# Interface changes in a minibinder against a possible regulator protein

An arginine on a helix of the target, a possible regulator protein, met both the N-terminal loop and the first helix of a 63-residue minibinder.

Target sequence: MVPAAHKRQADTGEEQSHLAAARATAPDGPREVEGKETMTSTTTLPIAMPAQHRERLLRLAREVSFPPGARLFEEDRPADRFWIVRTGTVVLDIRVPDGRNAAVESLGHGELLGWSWHFPPYRWHQGAEALSPVRAWEFDAKTVLTTCAEHPEFGRAIASWVGQVVADRLQKTRIRLLDLYAPHGSGILP

Starting binder sequence: MPPFYRSKDQSLEEFLESQLEYYKEVRRRMLAGEFPKPADPETIAALDRLIKSIEDVLAYLRQ

This is the structural model for those sequences.
Amino acid sequence: MVPAAHKRQADTGEEQSHLAAARATAPDGPREVEGKETMTSTTTLPIAMPAQHRERLLRLAREVSFPPGARLFEEDRPADRFWIVRTGTVVLDIRVPDGRNAAVESLGHGELLGWSWHFPPYRWHQGAEALSPVRAWEFDAKTVLTTCAEHPEFGRAIASWVGQVVADRLQKTRIRLLDLYAPHGSGILP
Amino acid sequence: MPPFYRSKDQSLEEFLESQLEYYKEVRRRMLAGEFPKPADPETIAALDRLIKSIEDVLAYLRQ
Repeated sequence: MVPAAHKRQADTGEEQSHLAAARATAPDGPREVEGKETMTSTTTLPIAMPAQHRERLLRLAREVSFPPGARLFEEDRPADRFWIVRTGTVVLDIRVPDGRNAAVESLGHGELLGWSWHFPPYRWHQGAEALSPVRAWEFDAKTVLTTCAEHPEFGRAIASWVGQVVADRLQKTRIRLLDLYAPHGSGILP
Repeated sequence: MPPFYRSKDQSLEEFLESQLEYYKEVRRRMLAGEFPKPADPETIAALDRLIKSIEDVLAYLRQ
């Protein structure tokens, strides 16, 4: 069930027509690409979701490309869409007080790019930039959220997937902090 | 000290609650000078984004 907080909360508008993406080359086109995903990815879409829900999601996708250096989104802007990386590398960053964007993580094949669209206030928690040429499946966030509301089982699958992505990314950040402030370093952490 | 990894028996909400408490305490101690390494602006910014992310997800899960 979709909470009431998501109605009208997406400031993306309806002009983002991703219905053409439903005709995009779905996973059945590239029949045997699964091997690489099992070697490098932990929360990729094909692994995280039952096939029926994965197919429903991918029917909403359209293919897009980004050149190196393209900014995909900026922190604090409305999170009105998201992507699944097909090829290339995207770097996530944060704005630091001196005005630079500091890299915090890189994402590659099969990974969800952008999760802020799922949670109020639906604004990007980080920025993102293409480090290489990037090909991706793009999704309109409002369309996906509406579909989640119309099909609660799909909504639960999406929420489970996104939740796992968030948890995995928090774990990576915690490991970095342990290198700086581990208990044996200062005795301050429990 | 909260577990570093989410276990299969731990809900996402329970996991995030423990992480939030931990990171807020780390931030407080860092700003209070309780670590040998001085607070550095990039680390504080990363903690702030992390805390904000956890808070937003928890707010959703608690609805």

That arginine, R174, shared its helix with target L170, L177 and Y181. The binder's second helix extended across target V96, W115 and F119. All structures and binding effects described here were computed rather than measured. Each design was compared with the working design, the best obtained up to that point.

## The target helix and neighboring strands

Y23→F was predicted to stabilize binding and was carried forward. In binder helix 1, the tyrosine had rested against target R174 and L177 and hydrogen-bonded to the R174 backbone. Phenylalanine gave up that bond, kept both neighbors and added L170, suggesting that this largely nonpolar patch suited a ring without a hydroxyl.

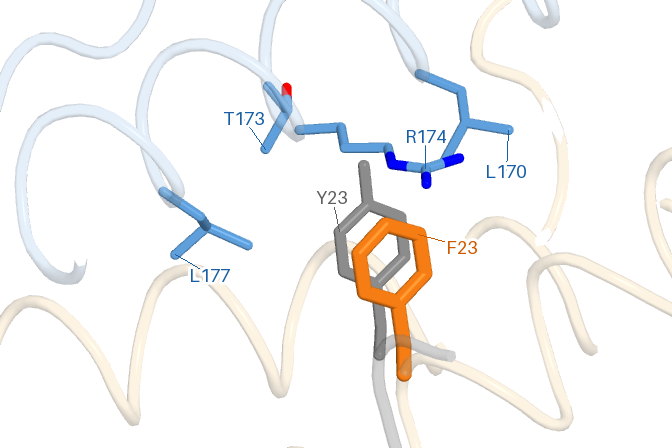
Y23→F beside target L170, R174 and L177, with the old side chain gray, the new one orange and target residues blue. Here and below, any dashes link polar atoms that lie close in one sampled model; the text goes by what most predictions agree on, which may be fewer bonds.

With E42→A/L50→Y in helix 2, predicted affinity fell, and the pair was discarded. The glutamate had contacted target V96 and A102 and formed a salt bridge with R176, whereas alanine only grazed V96. Tyrosine retained the leucine's partners, target L170 and T173, while binder F4 lost target L178. Either the missing charge or the bulkier ring could have been responsible.

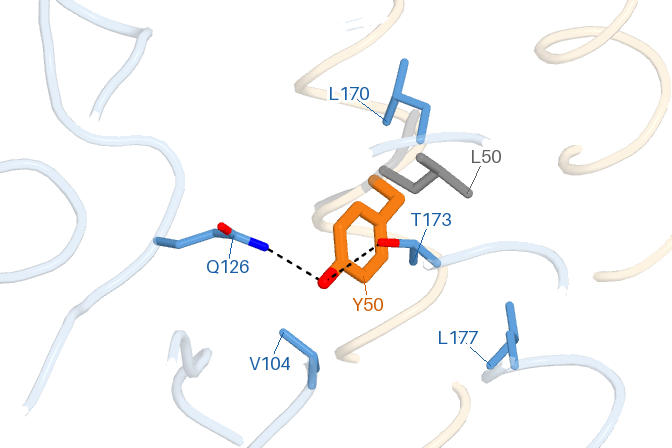
L50→Y among target V104, Q126, L170, T173 and L177.

E42→L alone rendered the modeled binder less potent at binding and was not kept. Leucine preserved contact with target V96 and A102 but could not pair with R176, and binder F35 exchanged target I188 for Y181. Nonpolar contact at position 42 apparently did not make up for the carboxylate.

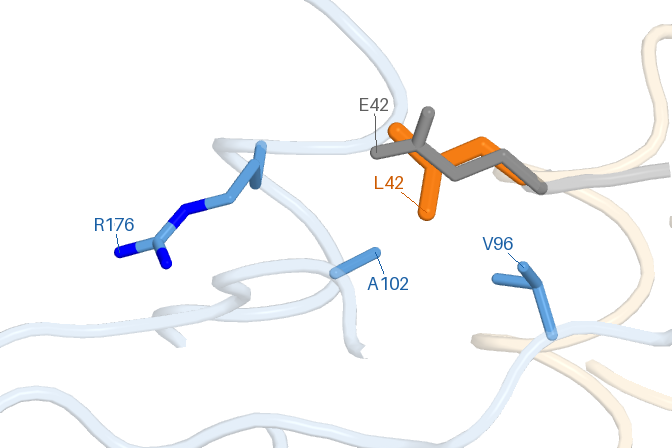
E42→L near target V96, A102 and R176.

## The aromatic patch and adjoining helix contacts

The Y22→L/V57→L design was expected to bind far less strongly and was rejected. Binder Y22 had lain against target R174, and binder V57 against target W115 and F119. The altered binder could not be placed reliably, so no new contacts were available to explain the loss or assign it to either change.

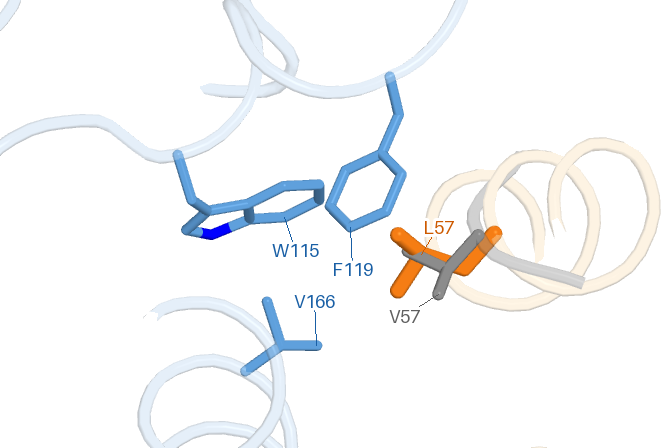
V57→L with target W115, F119 and V166.

S53→A was predicted to strengthen binding and joined the working design. Both side chains sat against target W115 and H125, so the contacts did not explain the gain. Alanine may have supported helix 2 better, or avoided the cost of burying a hydroxyl against these rings.

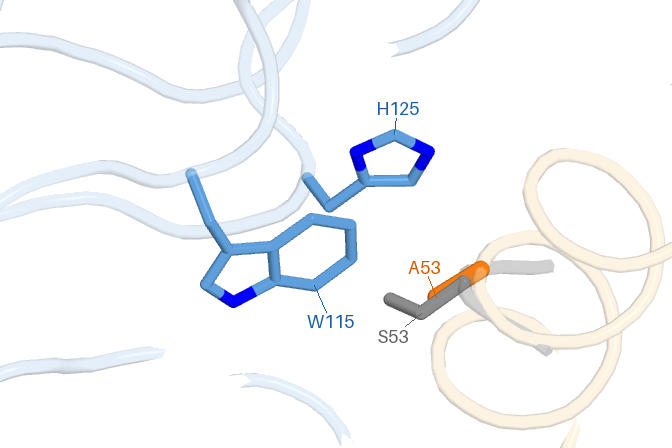
S53→A beside target W115 and H125.

R29→K/L50→Q/Y60→N made the binder less sticky in the model and was dropped. Position 29 in helix 1 only brushed target P190 with either residue. Binder Q50 stayed against target L170 and T173 and added a hydrogen bond to T173, while binder N60 kept target F119 and P120 but lost H118. The new bond may have been too little compensation for reduced nonpolar surface, although the changes were not tested separately.

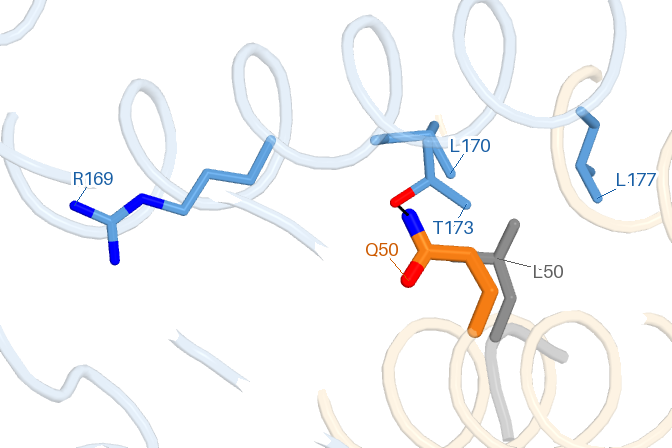
L50→Q near target R169, L170, T173 and L177.

## The surface around target Y181

K37→L, in the loop between the binder's helices, was computed to be strongly destabilizing for binding, and lysine was retained. It had leaned on target Y181 and hydrogen-bonded to it through the binder backbone. Leucine instead met target L178, A182 and P183. Because leucine could in principle make the same backbone bond, its loss suggested that the loop sat differently on the target.

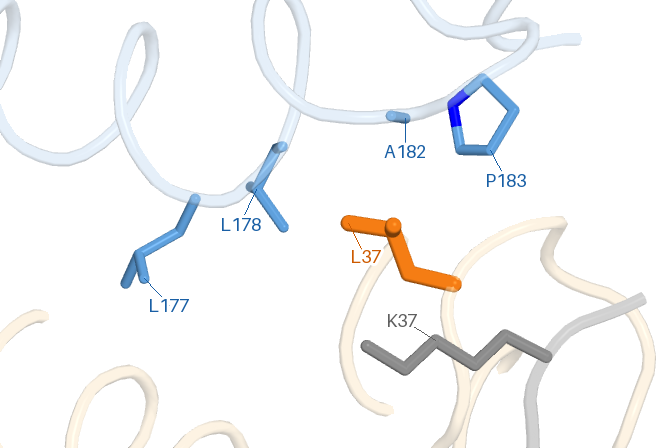
K37→L with target L177, L178, A182 and P183, the old binder overlaid on the new pose.

With T43→M, predicted affinity was neither gained nor lost, and the working design stayed as it was. In helix 2, threonine had touched target Y181, and methionine also reached L177 and L180. The added contact brought no evident benefit, perhaps because restraining a flexible side chain carries a cost.

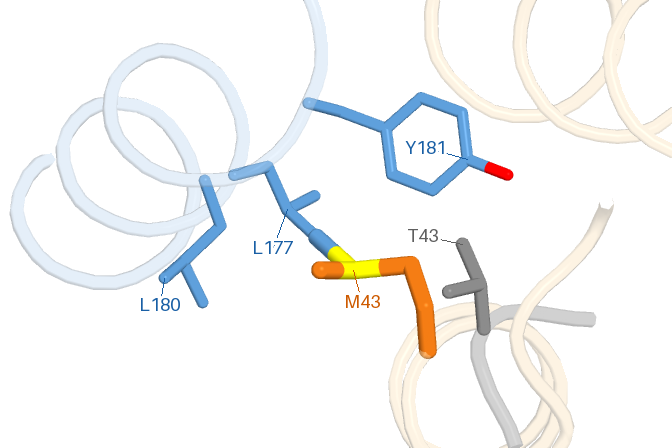
T43→M beside target L177, L180 and Y181.

## The ends and flanks of the target helix

F4→Q/E42→W/K52→Y lowered the computed binding potency and was set aside. In the N-terminal loop, Q4 kept a backbone bond to target Q171 and contact with R174, but lost I175 and L178. Binder P2 and P3 also lost their backbone bonds to target R174. Binder W42 kept target V96 and gained P97 and L180 at the expense of a salt bridge, here with R100. Position 52 remained marginal to target H125. The result was consistent with a preference for glutamate at 42, though the loosened N-terminal loop could also have accounted for it.

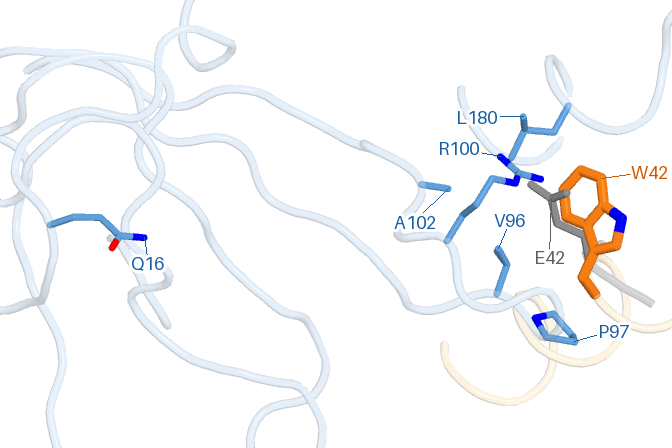
E42→W among target V96, P97, R100, A102 and L180.

The L12→F/F15→Y/M30→I design was expected to bind more strongly and became the working design. All three changes lay in helix 1. Phenylalanine kept the leucine's contact with target G163 and added V166, while positions 15 and 30 stayed against target A167 and Y181, respectively. The binder also shifted: its F23 reached target T173, and its D40 backbone bonded to target Y181, although contacts with target L178 and H118 were lost. A better overall fit was plausible, but no single change could be credited.

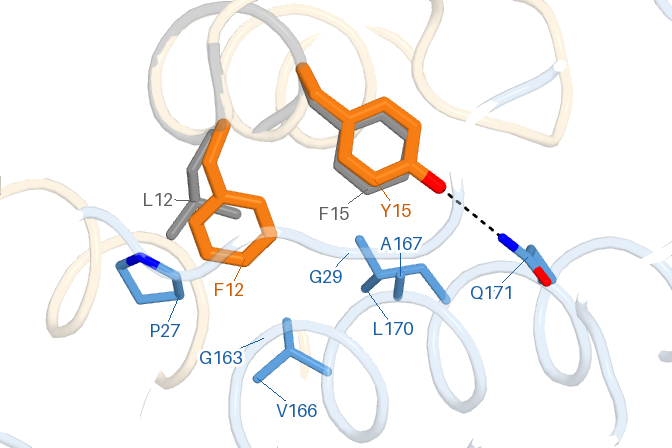
L12→F/F15→Y near target G163, V166, A167 and Q171, the old binder overlaid on the new pose.

## The binder's loops

R6→P/I30→K/K37→R was predicted to weaken binding and was not adopted. Position 6 had no persistent partner before or after. Binder K30 stayed against target Y181, placing a charge where isoleucine had been, and position 37 left target L180 and Y181 for H184 and G185, bonding to the H184 backbone. As the binder moved, it gained contacts with target P97 and H118, but its F23 lost target T173, its F35 lost target L189, and its P38 backbone lost a bond to target Y181. Disturbance around Y181 was one possible cause.

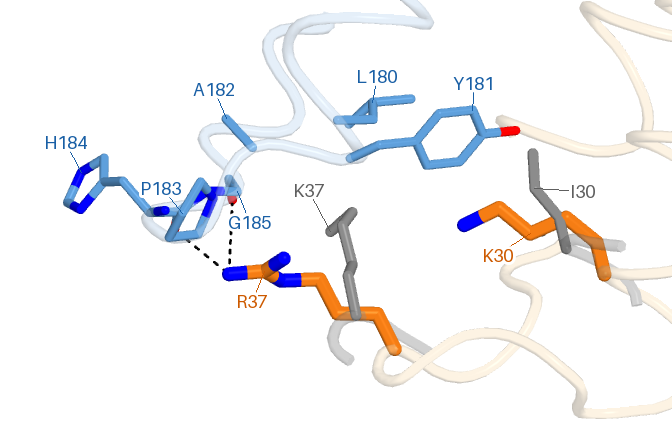
I30→K/K37→R with target L180, Y181, H184 and G185.

K37→R alone left the modeled binder about as sticky as before and was not carried forward. Like lysine, arginine lay against target L180 and Y181. Elsewhere, binder R6 gained target P30 and R31, and binder Y22 lost target P190. A long basic side chain thus seemed acceptable at 37, and the preceding loss probably arose from the other changes or their combination with this one.

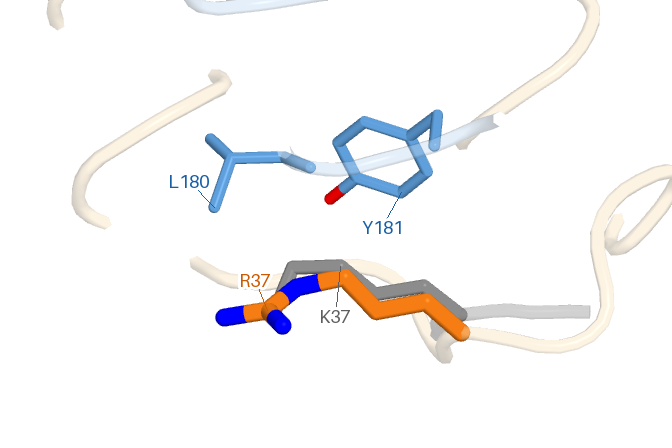
K37→R beside target L180 and Y181.

## The binder's termini and the interface rim

F4→M/E25→K was computed to be stabilizing for binding, and both changes were kept. Methionine met the same target residues as phenylalanine: Q171, R174 and I175. In helix 1, E25 had skimmed target P190, whereas K25 had no lasting partner. These contacts did not explain the gain or reveal which change produced it.

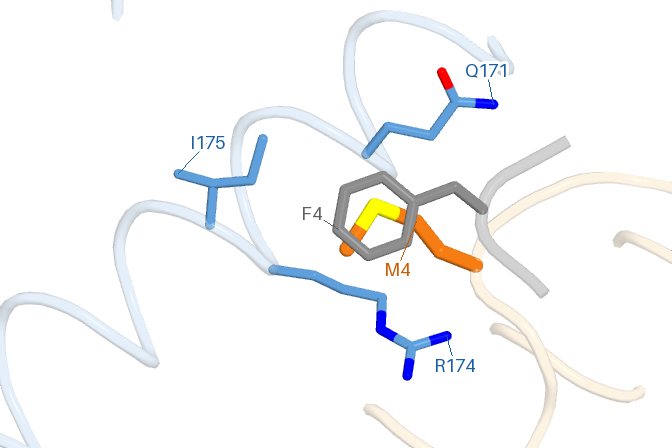
F4→M against target Q171, R174 and I175.

As a result of P2→S, predicted affinity declined, so proline stayed. Its backbone had hydrogen-bonded to target R174, whereas serine lay against target Q164 in a shifted complex. Binder P3 also lost its bond to R174, and binder M4 lost target R174 and I175, although binder Y22 gained target L189. The rigidity of proline may have held the loop in register with the arginine.

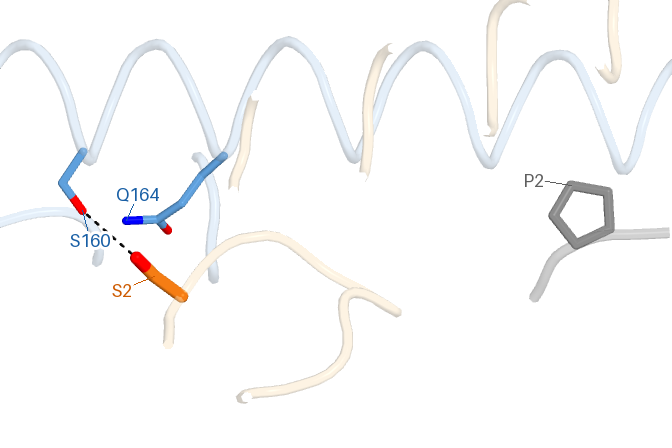
P2→S near target S160 and Q164, the old binder overlaid on the new pose.

The Q63→D design was expected to bind about as strongly as the working design and was not retained. The C-terminal glutamine had made only glancing contact with target L19, and aspartate had no stable partner, consistent with a position that contributed little.

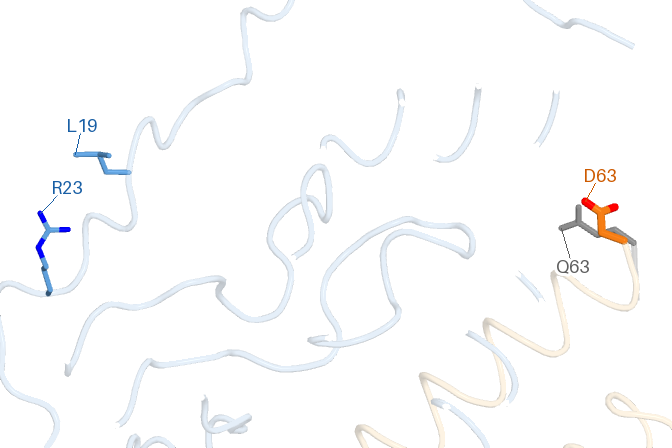
Q63→D with target L19 and R23.

## The interface as a whole

The best design carried F4→M/L12→F/F15→Y/Y23→F/E25→K/M30→I/S53→A. It was predicted to bind far better than the starting binder, and its interface was modeled with confidence.

Final binder sequence: MPPMYRSKDQSFEEYLESQLEYFKKVRRRILAGEFPKPADPETIAALDRLIKAIEDVLAYLRQ

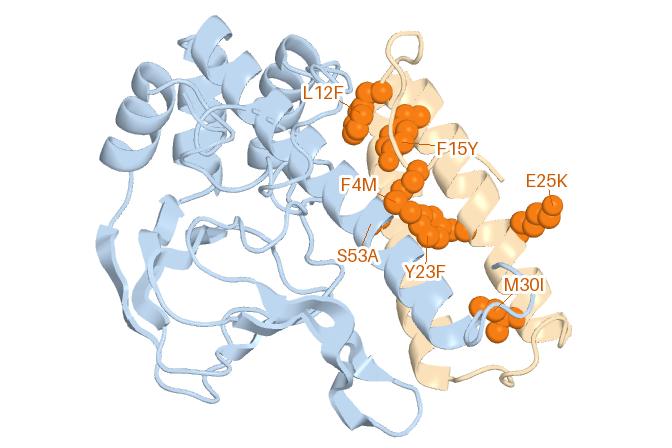
The final complex, with the target pale blue, the binder pale orange and side chains that differ from the start as orange spheres.

The predictions favored nonpolar side chains along the target helix. Binder F23 and L50 covered target L170 and T173, with binder F12 near target V166 and binder I30 against target Y181. At the aromatic patch of target W115, F119 and H125, they favored a small alanine at binder position 53, accompanied by V57 and Y60. Of these preferences, only F23 and A53 were isolated by single changes.

Around this core, the models favored proline at binder position 2 and a hydrophobic residue at 4 beside target R174, glutamate at 42 within reach of target R100 or R176, and lysine or arginine at 37 beside target Y181. They argued against serine at 2, leucine at 37 and removal of the charge at 42. Less certainly, because the changes came in groups, they also disfavored replacing binder L50 or placing leucines at both 22 and 57.